# Side-chain swaps in a nanobody against an ORF6C domain-containing protein

The target, from an ORF6C domain-containing protein of Bacillaceae: MSMMLSKGEQTRLRIGVSRRVFQFTKDKKEAARLFENLFHDIKEHFGVTSYKEVDRRYLLSAIRFIENWVPKKAS

The starting nanobody (VHH): QLQLVESGGGLVQAGGSLRLSCTASGSTDYMGWFRQGPGKEREFVASIFVGTGTTYYVDSVKGRFTISRDNAKNTLYLQMNSLKSEDTAVYYCAALPSYSKHGEEHWGKGTRVTVSS

Folding the sequences together gives this model.
Amino acid sequence: MSMMLSKGEQTRLRIGVSRRVFQFTKDKKEAARLFENLFHDIKEHFGVTSYKEVDRRYLLSAIRFIENWVPKKAS
Amino acid sequence: QLQLVESGGGLVQAGGSLRLSCTASGSTDYMGWFRQGPGKEREFVASIFVGTGTTYYVDSVKGRFTISRDNAKNTLYLQMNSLKSEDTAVYYCAALPSYSKHGEEHWGKGTRVTVSS
């Protein structure tokens, strides 16, 4: 049975995404594209339809995934 | 299997300080502190990425709590200053082993912190 992330844990993931994206760019338009890409990669990697649905047992794995993420095919 | 042992919890008056410790039995690349207060869901408190030393804190503890790590001892610390009654919780250490790829998260049994007014 999957365990749901708490609201605080969801917030930790979302803030982590923001911090990571802004390590690659200060341009808001490029940041928006990178946000889409990183959220997509989280969903694909963990097999979920939203980052909020990552099983709680993988919380730290999701945090590490975000911290190590790099954009594919740099533009 | 990675083992995590927390210590340093106790009873303390509001405004006081405590230092929590968490010793890991092996190498880790990510460690953090979570807490669960009475009747509440478990919440993130602070974390450190071992390789870079990058830290993150939940807003409610910024300026009061400091996370640090002694790499030689595989020990994570949480220095908690200016404690408030709302900080009362069981504090859990969590970590990913350096060798882990996916799904190998480890959690300690917790150490209780009670802040009295």

The site is largely helical. Target Leu59, Leu60 and Ile63 form a hydrophobic patch, flanked by a loop at Arg56 to Tyr58 and by the charged Arg64 and Glu67. Another helical stretch of the target supplies Glu9, Arg12 and Arg19.

All structures and outcomes here are computed, and none is measured. Numbering runs sequentially along each chain, without an antibody scheme. Residues belong to the binder unless marked as the target's. Each variant is built on and compared with the parent, the best design so far.

## T55P

Q: What does proline do at position 55, at the end of CDR2?

A: The variant ranks far lower. The backbone of Thr55 hydrogen-bonds to target Arg19, whereas the proline variant yields no reliable complex. Proline lacks an amide hydrogen and restricts the backbone, either of which could disturb this contact.

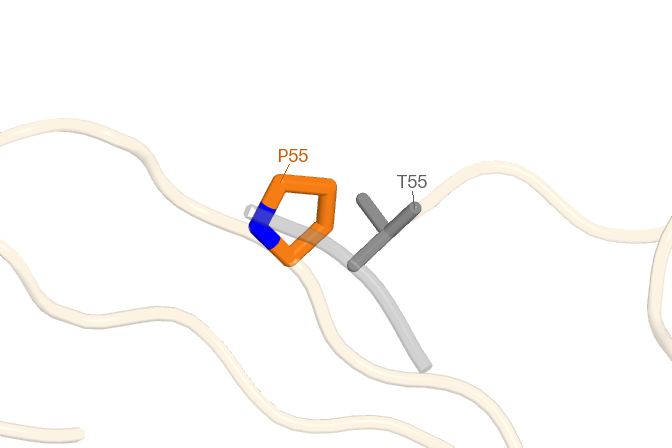
Close-up of T55P, with the old side chain gray and the new one orange; target residues, blue in the close-ups, are too distant to be drawn here. The close-ups each come from a single predicted structure, whose polar contacts are dashed; only those that persist from model to model count as bonds in the text.

## E105Q

Q: Does removing the charge from Glu105, late in CDR3, matter?

A: The swap is predicted to be harmless but no improvement, so the parent stays. Glu105 hydrogen-bonds to target Ser61 and the backbone of target Leu59 to Ser61. Gln105 shifts toward the target loop, bonding to the backbone of Arg56, Arg57 and Leu59 there. Nearby contacts are both gained and lost, and the changes may cancel.

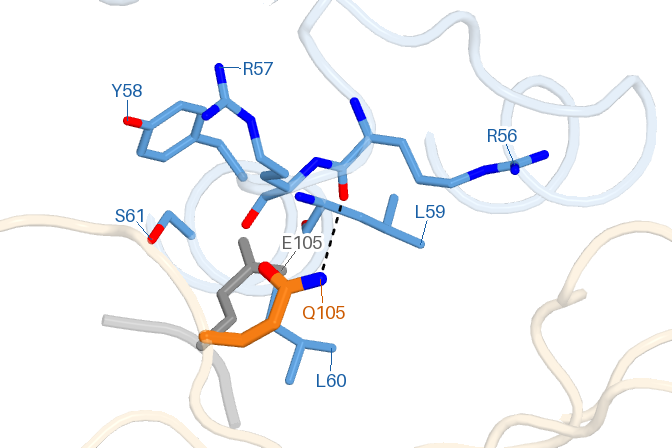
E105Q beside target Arg56 through Ser61.

## Y30Q

Q: How does glutamine fare in place of Tyr30 in CDR1?

A: It comes out far behind in the prediction. The tyrosine ring rests against target Leu60 and Ile63, and with glutamine the binder cannot be placed with confidence. This parent may depend on the ring to cover the patch.

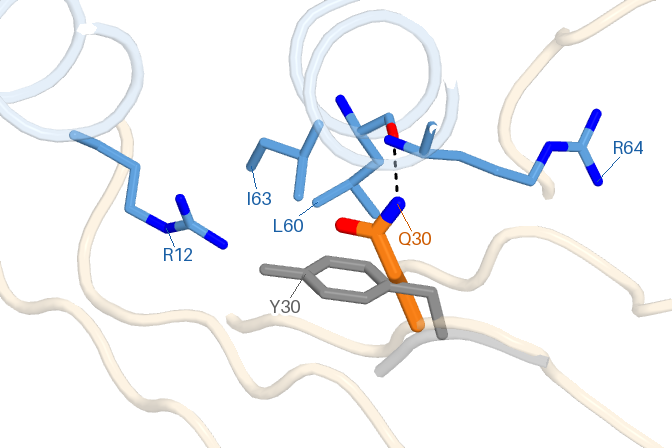
Y30Q with target Arg12, Leu60, Ile63 and Arg64.

## Y30E

Q: What about glutamate at the same position?

A: This swap is expected to reduce affinity greatly. The ring that meets target Leu60 and Ile63 is again removed, and no dependable pose emerges. Despite the target arginines nearby, a carboxylate probably suits this nonpolar surface poorly.

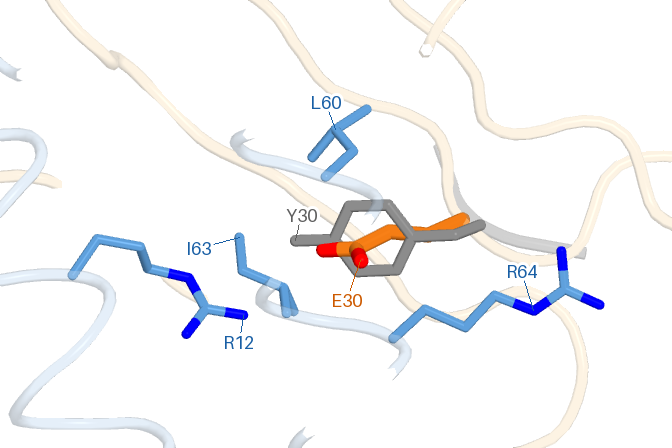
Y30E with target Arg12, Leu60, Ile63 and Arg64.

## Y30Q/T54S/E105Q

Q: What happens when both glutamines accompany a serine in CDR2?

A: The variant ranks higher and becomes the parent. Gln30 still lies against target Leu60 and adds a hydrogen bond to its backbone. Gln105 trades the bonds to target Ser61 for bonds to the backbone of target Arg56 and Arg57. Thr54 only grazes target Arg19, and Ser54 has no stable contact.

Alone, Y30Q is predicted to be very harmful and E105Q neutral, while T54S is untested. The gain belongs to the combination, and shows that a swap's effect depends on its surroundings.

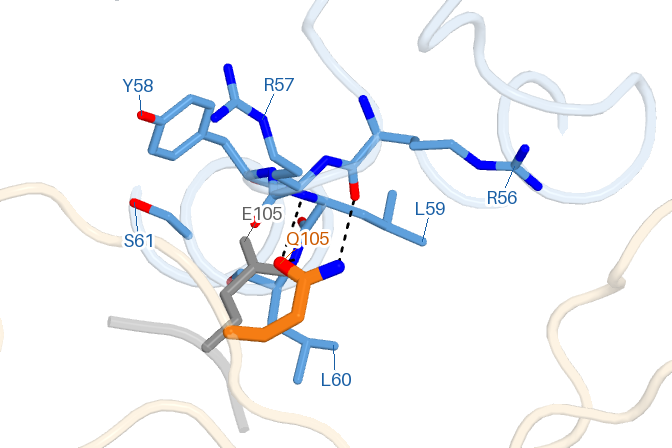
E105Q beside target Arg56 through Ser61.

## A95L

Q: What follows from enlarging Ala95, at the base of CDR3?

A: The variant underperforms badly in silico. Ala95 makes only glancing contact with target Leu60, and the leucine variant has no convincing binding mode. The contacts explain little, though extra bulk might displace the loop.

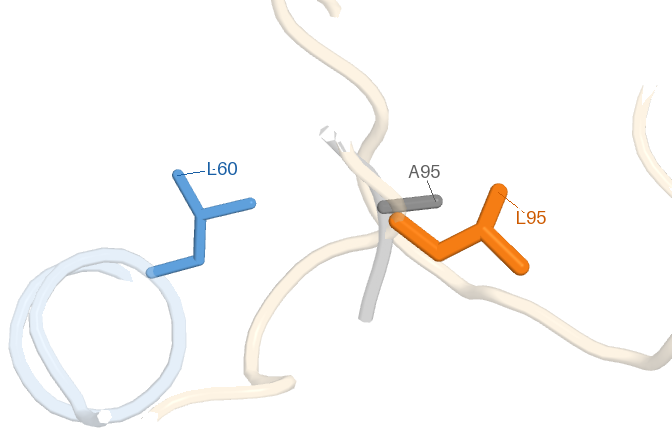
A95L laid onto the parent's pose, with target Leu60.

## D29S/F49N/Q105E

Q: How does a swap in each of the three CDRs play out?

A: This variant comes out far ahead in the prediction and is the new parent. Ser29 replaces the Asp29 salt bridge to target Arg64 with a hydrogen bond. Where Phe49 leans on target Ile63, Arg64 and Glu67, Asn49 hydrogen-bonds to that glutamate. Glu105 keeps its bonds to target Arg57 and Leu60 but loses those to target Arg56 and Leu59, and Gln30 loses its bond to the target backbone.

Small polar groups may suit the patch's charged rim, although this comparison cannot separate the swaps.

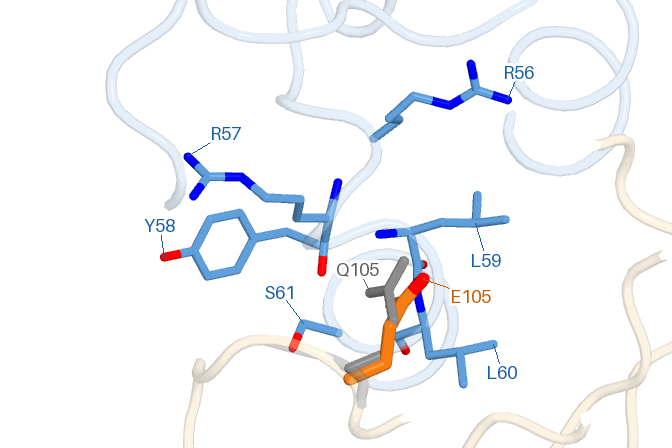
Q105E beside target Arg56 through Ser61.

## Q30Y/L96I/Y99S

Q: What if Tyr30 returns alongside two CDR3 swaps?

A: The set is predicted to be very harmful. In the parent, Gln30 touches target Leu60 and Ile63, Leu96 sits against target Leu60, Ser61 and Arg64, and Tyr99 has no lasting contact. The variant gives no trustworthy complex. Isoleucine's earlier branching might spoil the fit, but any of the swaps could contribute.

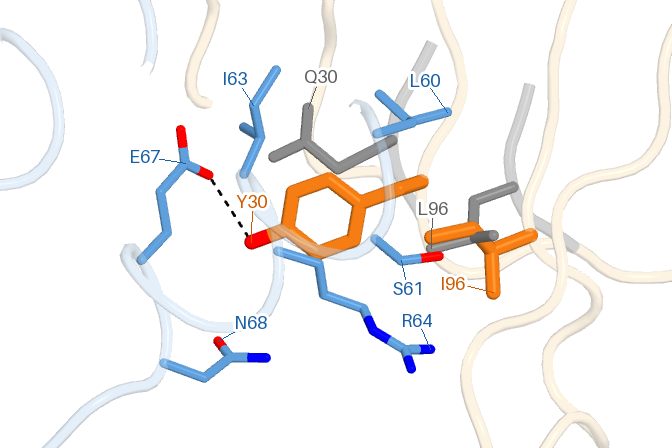
Q30Y and L96I with target residues including Leu60, Ser61, Ile63 and Arg64.

## Y56W/L96S/E104F

Q: How do new aromatics at 56 and 104 combine with serine at 96?

A: They rank far lower. The parent's Tyr56, just past CDR2, contacts target Arg12 and Ile15, while Glu104 forms a salt bridge with target Arg57. The variant's placement is uncertain. Losing that charge pair or the Leu96 packing could be responsible, as could tryptophan's bulk.

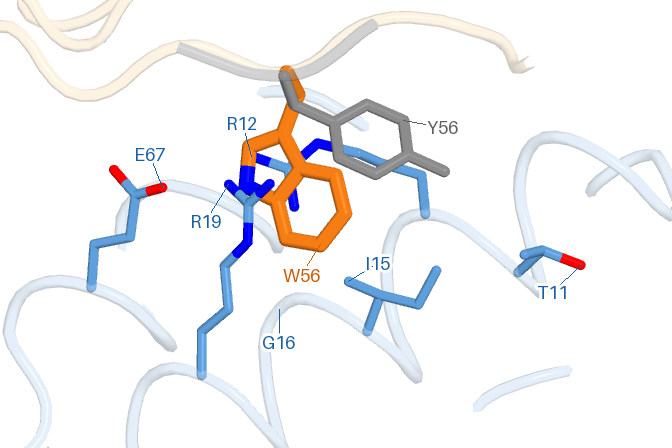
Y56W laid onto the parent's pose, with target residues including Arg12, Ile15 and Arg19.

## L96E

Q: What does a negative charge do at position 96 of CDR3?

A: It is expected to reduce affinity sharply. Glu96 gains a salt bridge to target Arg64 and a hydrogen bond to target Ser61, but gives up leucine's contact with target Leu60. Ser29, Ser100 and Gly103 also lose hydrogen bonds to the target. The new polar contacts apparently cannot repay the lost packing and the disturbed neighbours.

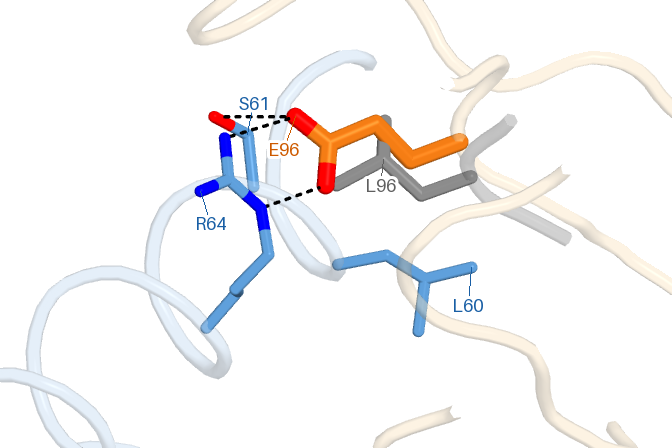
L96E with target Leu60, Ser61 and Arg64.

## S54R/A94G/G103N

Q: What comes of arginine in CDR2, with one glycine added and another removed around CDR3?

A: The variant falls far behind in the prediction. Ser54 and Ala94 hardly reach the target, whereas the Gly103 backbone hydrogen-bonds to target Ser61. No reliable pose remains after the swaps. The glycine changes may reshape CDR3, though neither is tested alone.

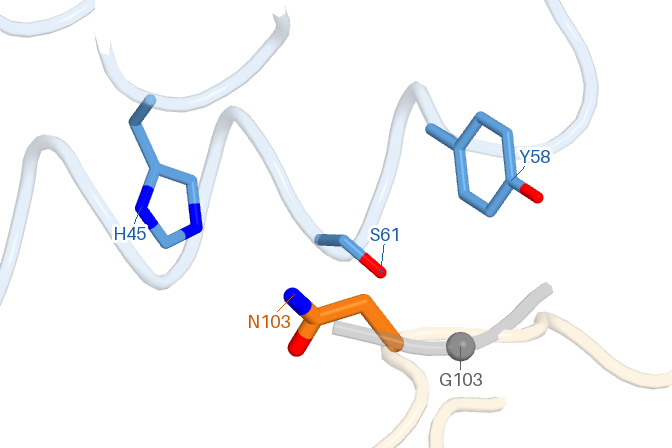
G103N with target His45, Tyr58 and Ser61.

## E105W

Q: How does tryptophan fare at position 105?

A: It underperforms by a wide margin in silico. Glu105 fits against target Arg57 and Leu60 and bonds to their backbone, while the tryptophan variant finds no clear pose. The indole is probably too bulky here, and it cannot accept hydrogen bonds as glutamate does.

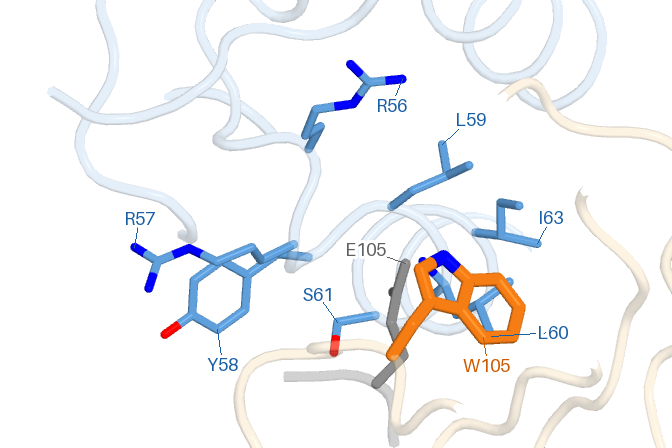
E105W laid onto the parent's pose, with target Arg56 through Ser61 and Ile63.

## E105Q

Q: What does glutamine at 105 do in the current parent?

A: It is expected to enhance affinity, and is carried forward. Gln105 keeps glutamate's contacts and adds hydrogen bonds to the backbone of target Arg56 and Leu59, while Phe44 gains contact with target Glu9. An amide both donates and accepts hydrogen bonds, which likely suits this exposed backbone. The result also suggests that the earlier gain from D29S/F49N/Q105E comes from one or both of its first two swaps.

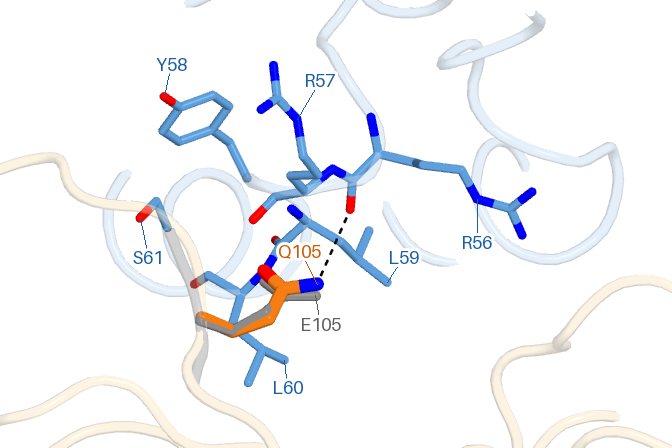
E105Q beside target Arg56 through Ser61.

## S47G/S54G/Y56P

Q: What do two glycines and a proline do in and around CDR2?

A: The variant ranks far lower. Gly47 loses serine's hydrogen bond to target Arg12, and position 54 stays marginal. Pro56 meets target Arg19 in place of tyrosine's partners, target Arg12 and Ile15. A looser hold on this helix and altered backbone flexibility are both plausible causes.

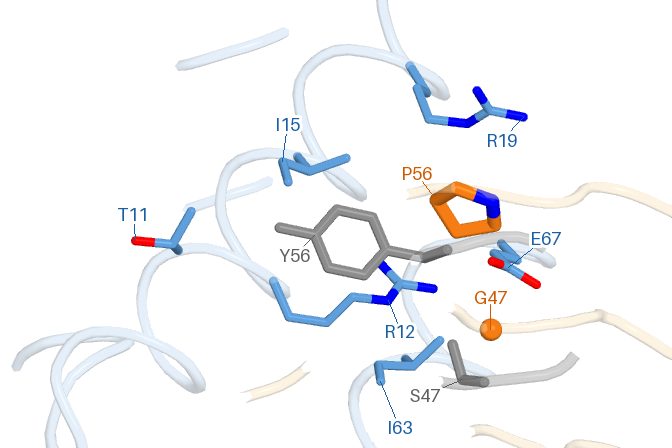
Y56P and S47G with target residues including Arg12, Ile15 and Arg19.

## Q30Y/L96E/Q105E

Q: How does Tyr30 combine with two glutamates in CDR3?

A: The combination is predicted to be strongly harmful. It replaces Gln30, which now hydrogen-bonds to target Glu67, along with Leu96 and Gln105, which both touch target Leu60. No credible complex results. Each glutamate ranks below the residue it replaces in a single-swap comparison, so the role of Tyr30 is unclear.

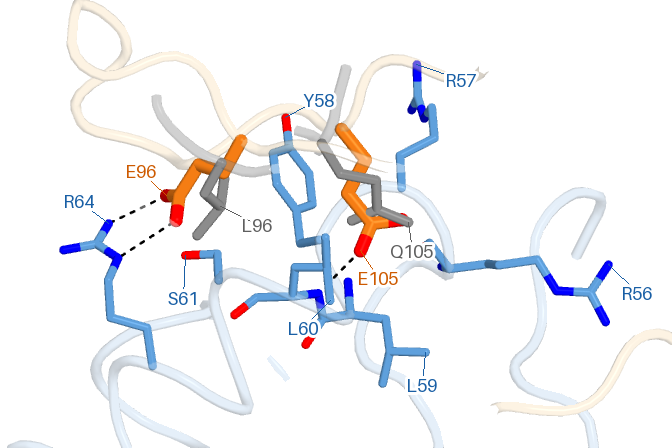
Q105E and L96E with target Arg56 through Ser61 and Arg64.

## M31W/G32I/H102R

Q: What happens with larger residues just after CDR1 and arginine in CDR3?

A: The variant comes out far behind in the prediction. All three original residues only brush the target. Ile32 now presses on target Leu60, but Trp31 has no steady partner and Arg102 stays peripheral. Gln30 loses its packing against target Ile63 and Arg64, and Glu41 its salt bridge to target Arg56. Arg42 pairs with target Glu9 but approaches the like-charged target Arg56. The added bulk may shift how the binder sits.

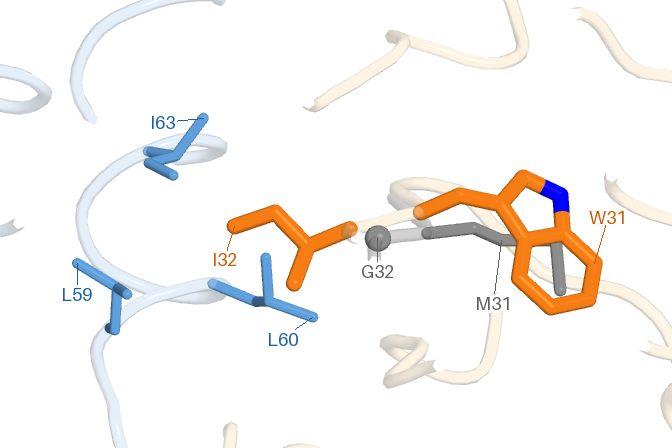
G32I and M31W with target Leu59, Leu60 and Ile63.

## L96W/S100V/K101W

Q: What is the effect of two tryptophans and a valine in CDR3?

A: They are expected to reduce affinity greatly. In the parent, Leu96 lies against target Leu60, Ser61 and Arg64, and the backbones of Ser100 and Lys101 hydrogen-bond to that arginine. The variant cannot be positioned reliably, perhaps because the bulkier loop no longer fits around it.

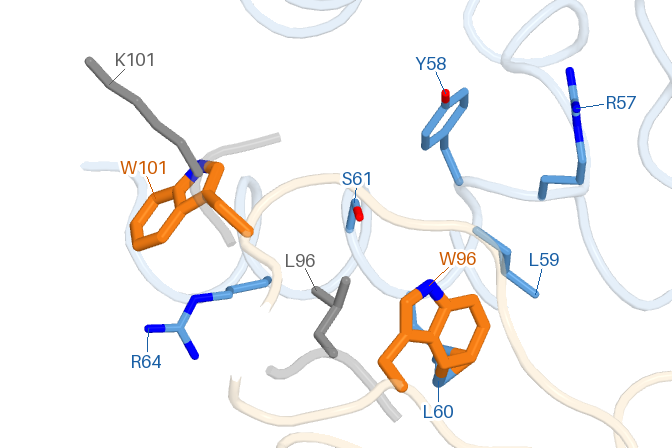
L96W and K101W with target Arg57 through Ser61 and Arg64.

## D29S/Y30Q/F49N/T54S/E105Q

These accumulated swaps give the best design overall. It ranks far higher than the start, and its interface is predicted with confidence.

Its sequence: QLQLVESGGGLVQAGGSLRLSCTASGSTSQMGWFRQGPGKEREFVASINVGTGSTYYVDSVKGRFTISRDNAKNTLYLQMNSLKSEDTAVYYCAALPSYSKHGEQHWGKGTRVTVSS

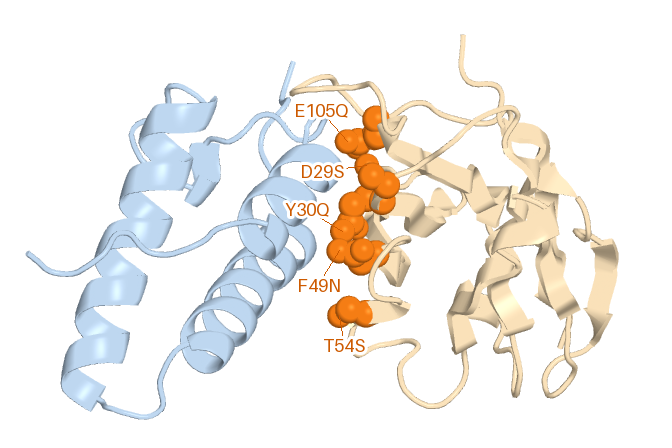
The whole final complex, with the target pale blue, the binder pale orange and side chains that differ from the start as orange spheres.

## What this target wants from a binder

The predictions favor a modest hydrophobic centre surrounded by hydrogen bonds. Leu96 covers target Leu60, and an amide at 105 engages the target backbone between Arg56 and Leu60. Glu104 pairs with target Arg57, while the backbone at 100, 101 and 103 holds target Arg64 and Ser61.

At the rim formed by target Arg64 and Glu67, the favored set is neutral and polar: Ser29, Gln30 and Asn49, with Gln30 succeeding only in combination. On the other side, Phe44, Ser47 and Tyr56 offer target Arg12 aromatic packing and a hydrogen bond.

The predictions disfavor glutamate at 30 or 96, proline at 55, leucine at 95 and tryptophan at 105. Combinations that replace Leu96, strip the side chains at 47 and 56, or add bulk at 31 and 32 also rank far lower, though their individual swaps cannot all be blamed.